Researcher: Which surface of this bacterial TNase-like domain-containing protein does the binder cover?

The target is: MMTDSRATSILSGRITHVRDGDTFEVNGVPVRISALDCPENSTTAGQKVTRFAKQFKGKQATCELTGAKTYDRVVGYCSINGKDFAQTMMDKTSCKLWTKYDVWNRY

The starting 85-residue minibinder is: VPFYYDDEEDEADFSPEERAQYRRLMRQFYDIFALASPNGRTSVTIRNRRTGRTATYFYDASRPRASIRRVRRAFRRWFRRNFLQ

The predicted pose of the binder on its target:
């Protein structure tokens, strides 16, 4: 397969705020986690997932950005201490895979 | 304030494919920096997917224009070396 000569942008930094189960801010930059579909924060299920995600506030994240942008957020695949965040959320919470947005086919 | 990108001098000797890649990456920098909040420094690393070579660029939200100028200058030099040669 021909290798794409494009570069990948990687955003690294501390998680400064957790908006909900599939969105957090890295050094203030909002990142929507690619392929992750969490219940909305306006619901009881969403609030439970958000509480779980808040344990990661203050931790170092490394996010590979897809190049997509949704409203005020960049889109990326993030890891925390080498562990994939979306996989953790799908394994430990009611968040689900949204295959349509798994643009790099990681799950 | 969104940064207006209109600097064809940076791209004068790029092929159409190189110009598209350069503009896409610069737009990503601007998108990230426009979303940064005043909470210190933000770093972005660019990795050449073919060679694995990387460069890291820093944005200081307290000095947005200086940060953008530094990133533009340093990234143009890195892009020429890593994608045009």
């Amino acid at each position: 397969m021909m290798t794409d000569s494009r570069a990948t942008s990687i955003l690294s930094g501390r998680i400064t705020h957790v908006r909900d189960g599939d969105t957090f801010e890295v050094n203030g930059v909002p990142v929507r986690i690619s392929a992750l579909d969490c219940p909305e924060n306006s619901t009881t299920a969403g609030q439970k997932v958000t509480r779980f995600a808040k344990q990661f506030k203050g931790k170092q994240a490394t996010c590979e950005l897809t190049g997509a942008k949704t409203y005020d957020r960049v889109v990326g695949y993030c890891s925390i201490n080498g562990k994939d965040f979306a996989q953790t959320m799908m394994d430990k919470t009611s968040c689900k895979l949204w295959t349509k947005y798994d643009v790099w086919n990681r799950y | 304030v969104p940064f207006y990108y209109d600097d064809e001098e940076d791209e004068a000797d790029f092929s159409p494919e190189e110009r598209a890649q350069y503009r896409r990456l610069m737009r990503q920098f601007y998108d990230i920096f426009a979303l940064a909040s005043p909470n210190g420094r933000t770093s972005v690393t660019i990795r050449n997917r073919r060679t694995g070579r990387t460069a890291t660029y820093f944005y200081d939200a307290s000095r947005p224009r200086a940060s953008i100028r530094r990133v533009r200058r340093a990234f143009r030099r890195w892009f020429r070396r890593n994608f045009l040669q």

Modeller: It covers the target strand around A7 to I10, a hydrophobic patch at V29, P30 and L65, and charged loops nearby. The binder's first strand pairs with that strand, while its second helix lies across the patch. All structures and outcomes here are computed predictions, not measurements.

Researcher: Does the R47->Y variant hold the target more tightly?

Modeller: Seemingly not; its predicted grip loosens. On the binder's first strand, tyrosine keeps the backbone hydrogen bond to target T8 but loses arginine's packing on I10 and salt bridge to E64. A long, positive side chain probably suits those neighbours better. The start remains the incumbent, our best design so far.

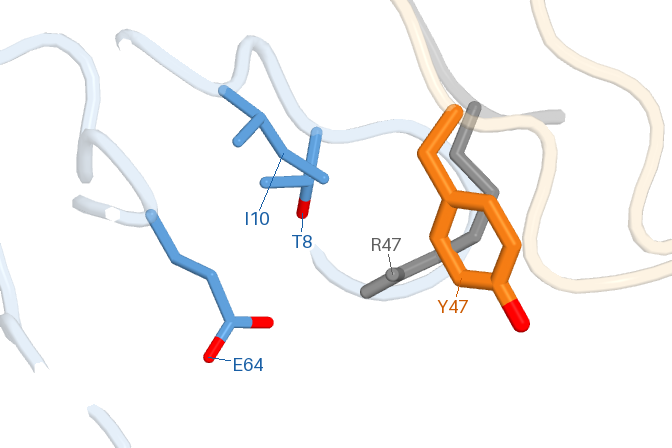
R47->Y near target T8, I10 and E64, with the old side chain gray, the new one orange and target residues blue. Each close-up shows one of several predicted models, with close polar atoms joined by dashes; the text goes by what most predictions agree on, which may be fewer bonds.

Researcher: If the binder carried I32->V, would binding get stronger?

Modeller: Yes, it is predicted to. In the second helix, isoleucine touches target V29 and L65, whereas the shorter valine touches only V29. The contacts don't explain the gain, but V32 joins the incumbent.

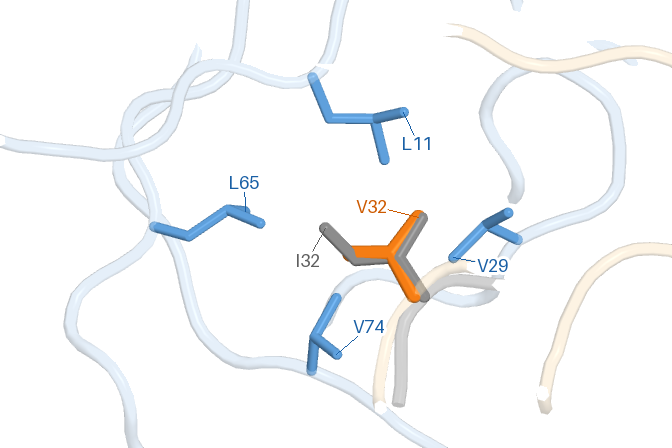
I32->V beside target L11, V29, L65 and V74.

Researcher: What's the verdict on Q21->D with I46->Y?

Modeller: Unfavourable, with far weaker predicted binding. The binder's helical Q21 rests against target R6, and its strand residue I46 against S9; both replacements only graze the target. The binder shifts, pulling its V32 off target V29 and its L35 off D72. Aspartate may be too short or tyrosine too bulky, but their effects can't be separated.

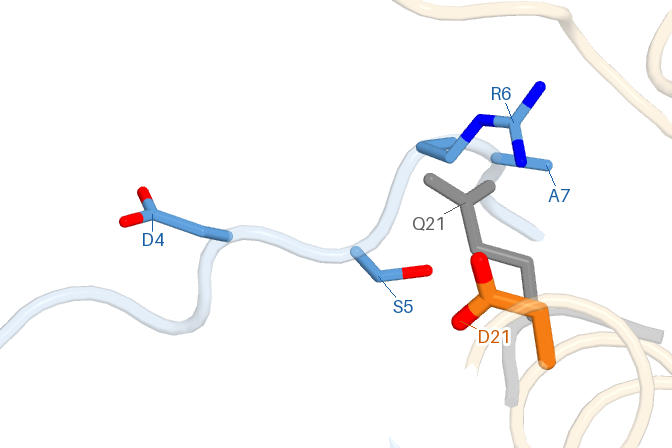
Q21->D near target D4, S5, R6 and A7.

Researcher: Does S37->P give a tighter hold?

Modeller: Seemingly yes, and the predicted gain is large. Serine in this binder loop has no lasting partner, while proline sits against target G28. Binder T42 also gains a hydrogen bond to target N27 and packing on V29. Proline restricts the backbone, which may settle the loop into a fitting shape. P37 is carried forward.

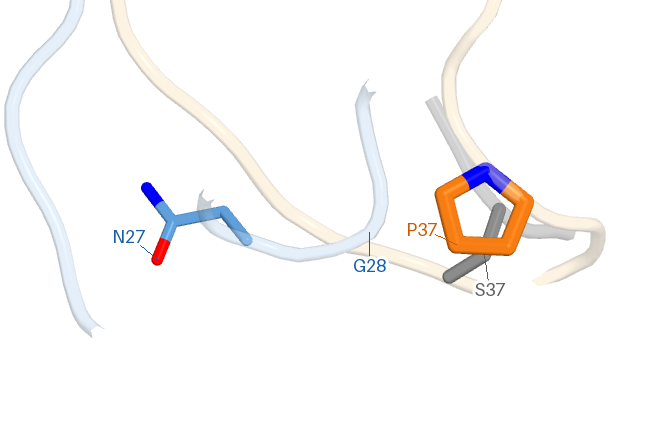
S37->P beside target N27 and G28.

Researcher: If the binder carried L35->F and R47->W, would binding strengthen?

Modeller: No, it is expected to weaken. In the binder's helix, phenylalanine keeps leucine's contacts with target D72 and R73 and adds K69 and V74. Tryptophan preserves the strand's contacts with target T8 and I10. Binder T42 loses target V29, but new salt bridges appear elsewhere, so the contacts give no clear explanation. Neither change stays.

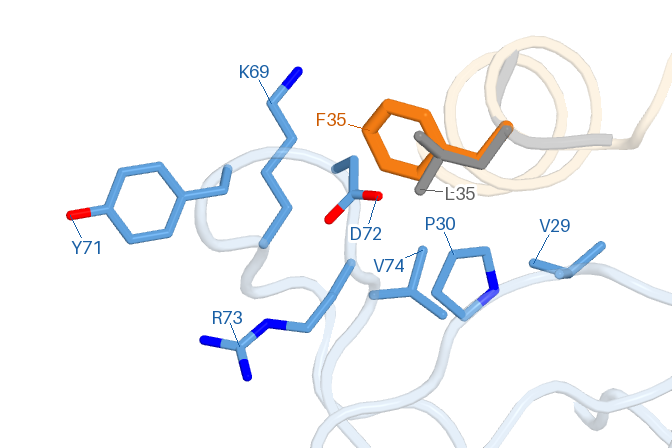
L35->F among target V29, P30, K69, D72, R73 and V74.

Researcher: What's the verdict on I46->F with F83->Q?

Modeller: Unfavourable: modelled binding is far weaker. Binder F46 gives up isoleucine's packing on target S9 and merely brushes T8. In the binder's third helix, glutamine loses the ring's contacts with target R6 and A7. Binder T42 also lets go of target N27 and V29. Poorer cover of the target strand is a plausible cause, through either change or both.

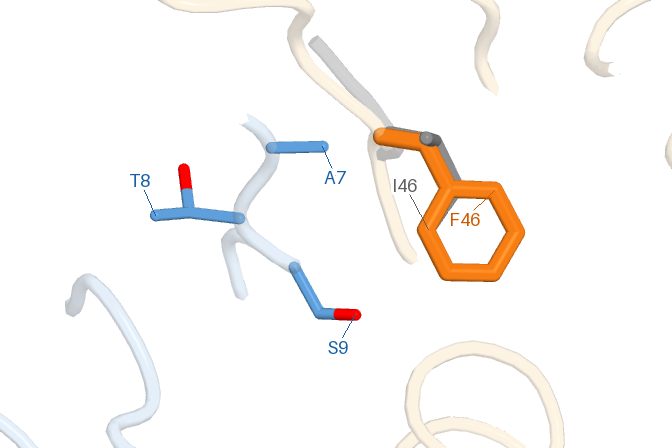
I46->F near target A7, T8 and S9.

Researcher: Does the P37->Y variant hold on more tightly?

Modeller: Seemingly not; its predicted grip loosens greatly. Proline fits against target G28, but with tyrosine the binder has no reliable placement, so its contacts can't be read. Losing loop rigidity, adding bulk or both may be responsible.

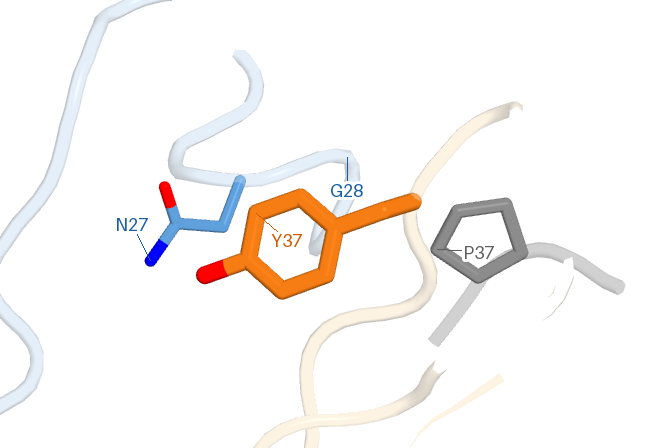
P37->Y near target N27 and G28, with the variant laid onto the earlier design's pose.

Researcher: Would R49->V make binding stronger?

Modeller: No, predicted binding stays about the same. In this binder loop, valine loses a hydrogen bond to the backbone of target S5 but keeps the backbone pairing with R6 and packing on R6 and A7. Those retained contacts apparently don't require arginine. The incumbent keeps R49.

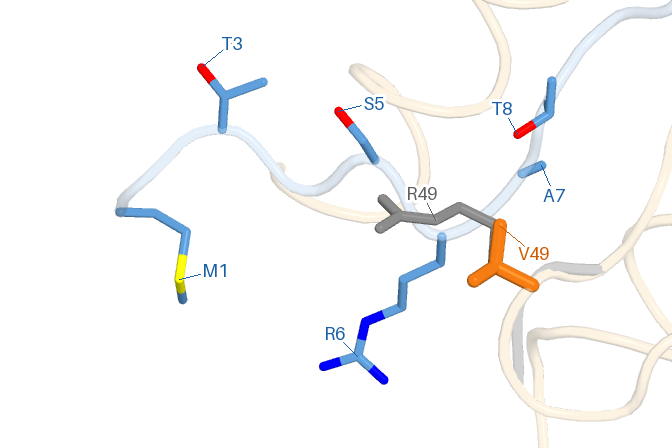
R49->V beside target S5, R6, A7 and T8.

Researcher: What's the verdict on P37->N?

Modeller: Unfavourable, with weaker computed binding. Asparagine only skims target N27 and G28. Binder R41 gains a backbone hydrogen bond to N27, but binder T42 loses its hold on N27 and V29. With serine, tyrosine and asparagine all trailing proline, its constrained ring seems to be what suits this loop.

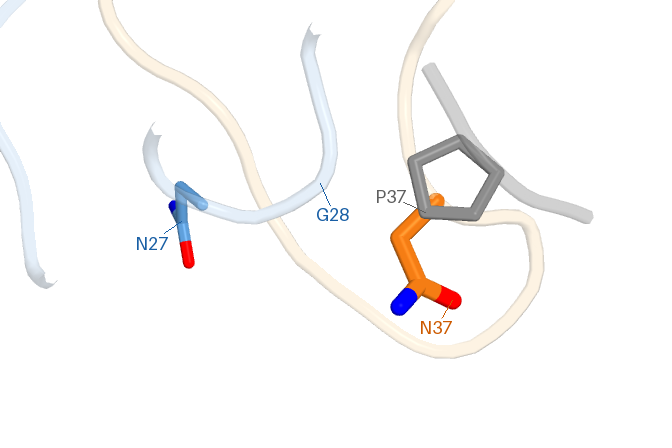
P37->N beside target N27 and G28.

Researcher: Does the variant with A36->V and A55->G grip more tightly?

Modeller: Seemingly yes, by the prediction. Binder loop residue 36 scarcely meets target V29 in either form, and residue 55, on the second strand, has no consistent target contact. Elsewhere, binder D31 gains a salt bridge to target K69, and binder T42 trades packing on V29 for N27. The effect may be indirect, and neither change can take sole credit. Both enter the incumbent.

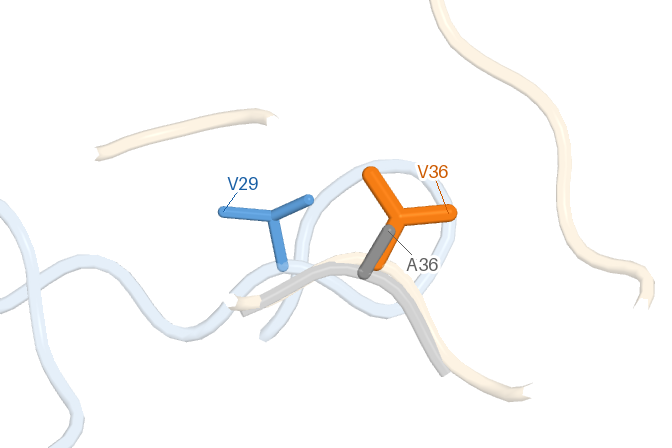
A36->V next to target V29.

Researcher: If the binder carried E17->L, would binding get stronger?

Modeller: No, it is expected to stay about the same. This second-helix position lies at the rim, where glutamate grazes target R6 and leucine grazes M2. Neither seems to contribute much here, and E17 stays.

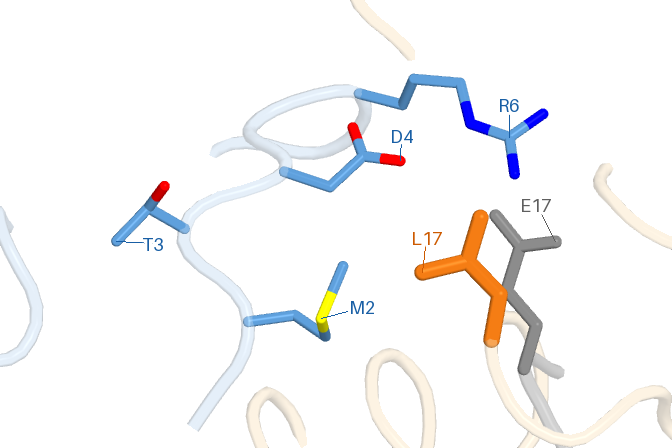
E17->L near target M2, T3, D4 and R6.

Researcher: What's the verdict on R24->F with D31->Q?

Modeller: Neutral. Predicted binding is essentially unchanged. The binder's helix loses salt bridges from R24 to target D4 and from D31 to target K69. In return, F24 lies against target T3 and G67, and binder Q28 hydrogen-bonds to the G67 backbone. Gains may offset losses, and the incumbent stands.

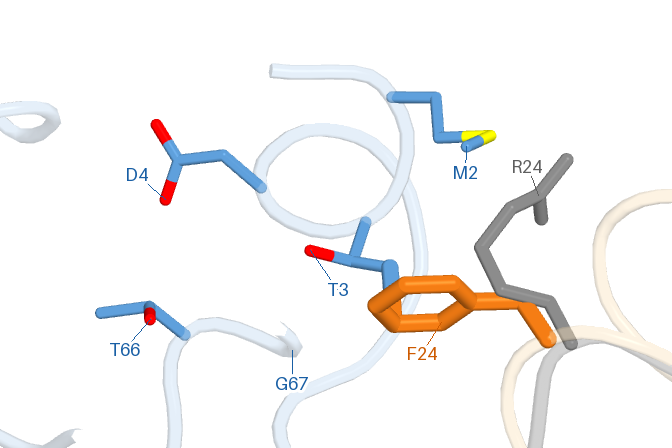
R24->F near target T3, D4, T66 and G67.

Researcher: Does the D31->N variant hold on more tightly?

Modeller: Seemingly not; its modelled grip stays similar. Asparagine still leans on target K69 but lacks the charge for a salt bridge, and binder Q28 loses its hydrogen bond to target S9. This suggests the bridge adds little, as is common for charges exposed to water. D31 remains.

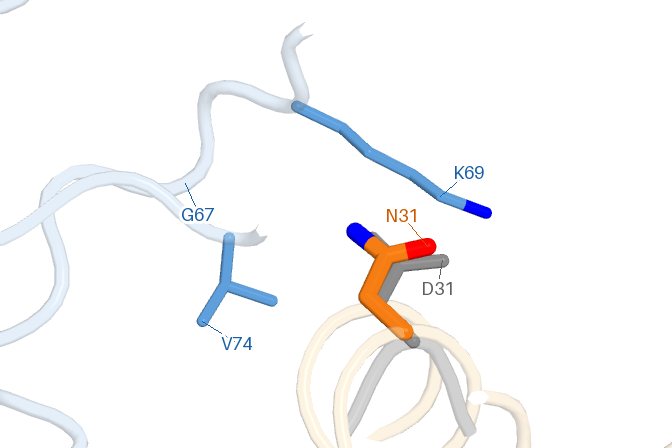
D31->N beside target G67, K69 and V74.

Researcher: With E18->L, would binding get stronger?

Modeller: Yes, predicted binding strengthens. Glutamate at this second-helix position makes no steady contact, whereas leucine lies against target R6, whose long carbon chain offers a nonpolar surface. Binder Q21 gains packing on target S5 and hydrogen bonds to the D4 and R6 backbones. Binder Q28 loses contacts with target S9 and G67, and binder F83 with A7, but the gains apparently outweigh that. L18 is kept.

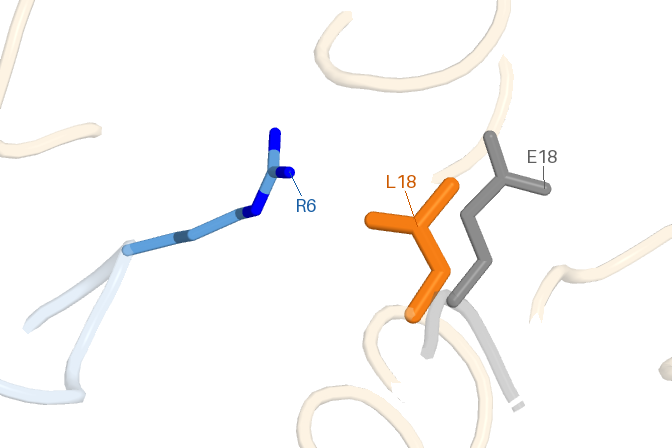
E18->L beside target R6.

Researcher: What's the verdict on L35->Y with V44->Y?

Modeller: Unfavourable, with far weaker binding predicted. Binder L35 nestles among target V29, P30, D72 and R73, while V44, on the binder's first strand, lightly touches S9 and I10. Neither tyrosine keeps a stable contact. The binder moves, and its Q21 loses those new contacts with target D4, S5 and R6. One or both rings may be too large.

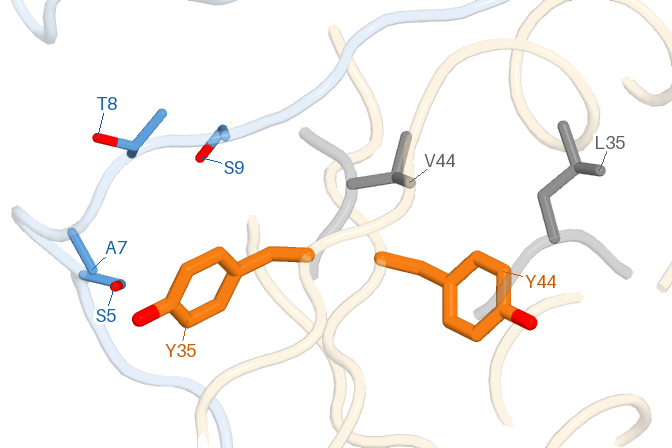
L35->Y and V44->Y with target S5, A7, T8 and S9, the old binder laid onto the new pose.

Researcher: Does L35->A tighten the hold?

Modeller: Seemingly not; the predicted grip is similar. Alanine keeps target V29 and P30 but no longer reaches D72 and R73, suggesting that this extra reach is dispensable. The incumbent retains L35.

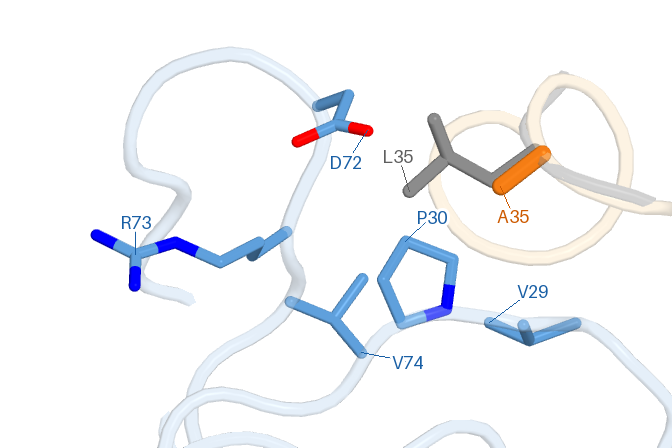
L35->A among target V29, P30, D72, R73 and V74.

Researcher: Which design ranks highest overall?

Modeller: The one carrying E18->L, I32->V, A36->V, S37->P and A55->G. It is predicted to bind far better than the start, with a confidently modelled interface.

Its sequence is: VPFYYDDEEDEADFSPELRAQYRRLMRQFYDVFALVPPNGRTSVTIRNRRTGRTGTYFYDASRPRASIRRVRRAFRRWFRRNFLQ

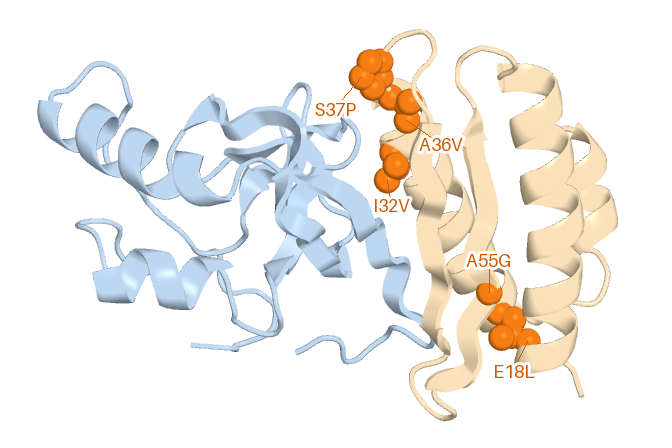
The whole final complex, with the target pale blue, the binder pale orange and side chains that differ from the start as orange spheres.

Researcher: So what does this target want from a binder?

Modeller: The predictions favour backbone pairing from binder T45, R47 and R49 to target I10, T8 and R6. Arginine does better than tyrosine at 47, where it can reach target E64, while 49 tolerates valine. Alongside, binder L25, I46 and F83 cover target A7, S9 and R6.

They also favour leucine at binder position 18 against target R6, with binder Q21 bonding to the nearby backbone, and valine at 32 against target V29. The clearest preference is proline at binder 37 against target G28. At binder 35, leucine or alanine serves to cover target V29 and P30. V36 and G55 are supported only as a pair, and the charge at 31 looks optional.

The predictions argue against replacing P37 or putting aromatic rings at binder 35, 44, 46 and 47, though only tyrosine at 47 appears on its own. Aspartate at 21 and glutamine at 83 likewise share the blame with other changes. On this surface, a larger side chain or an added contact doesn't by itself mean better predicted binding.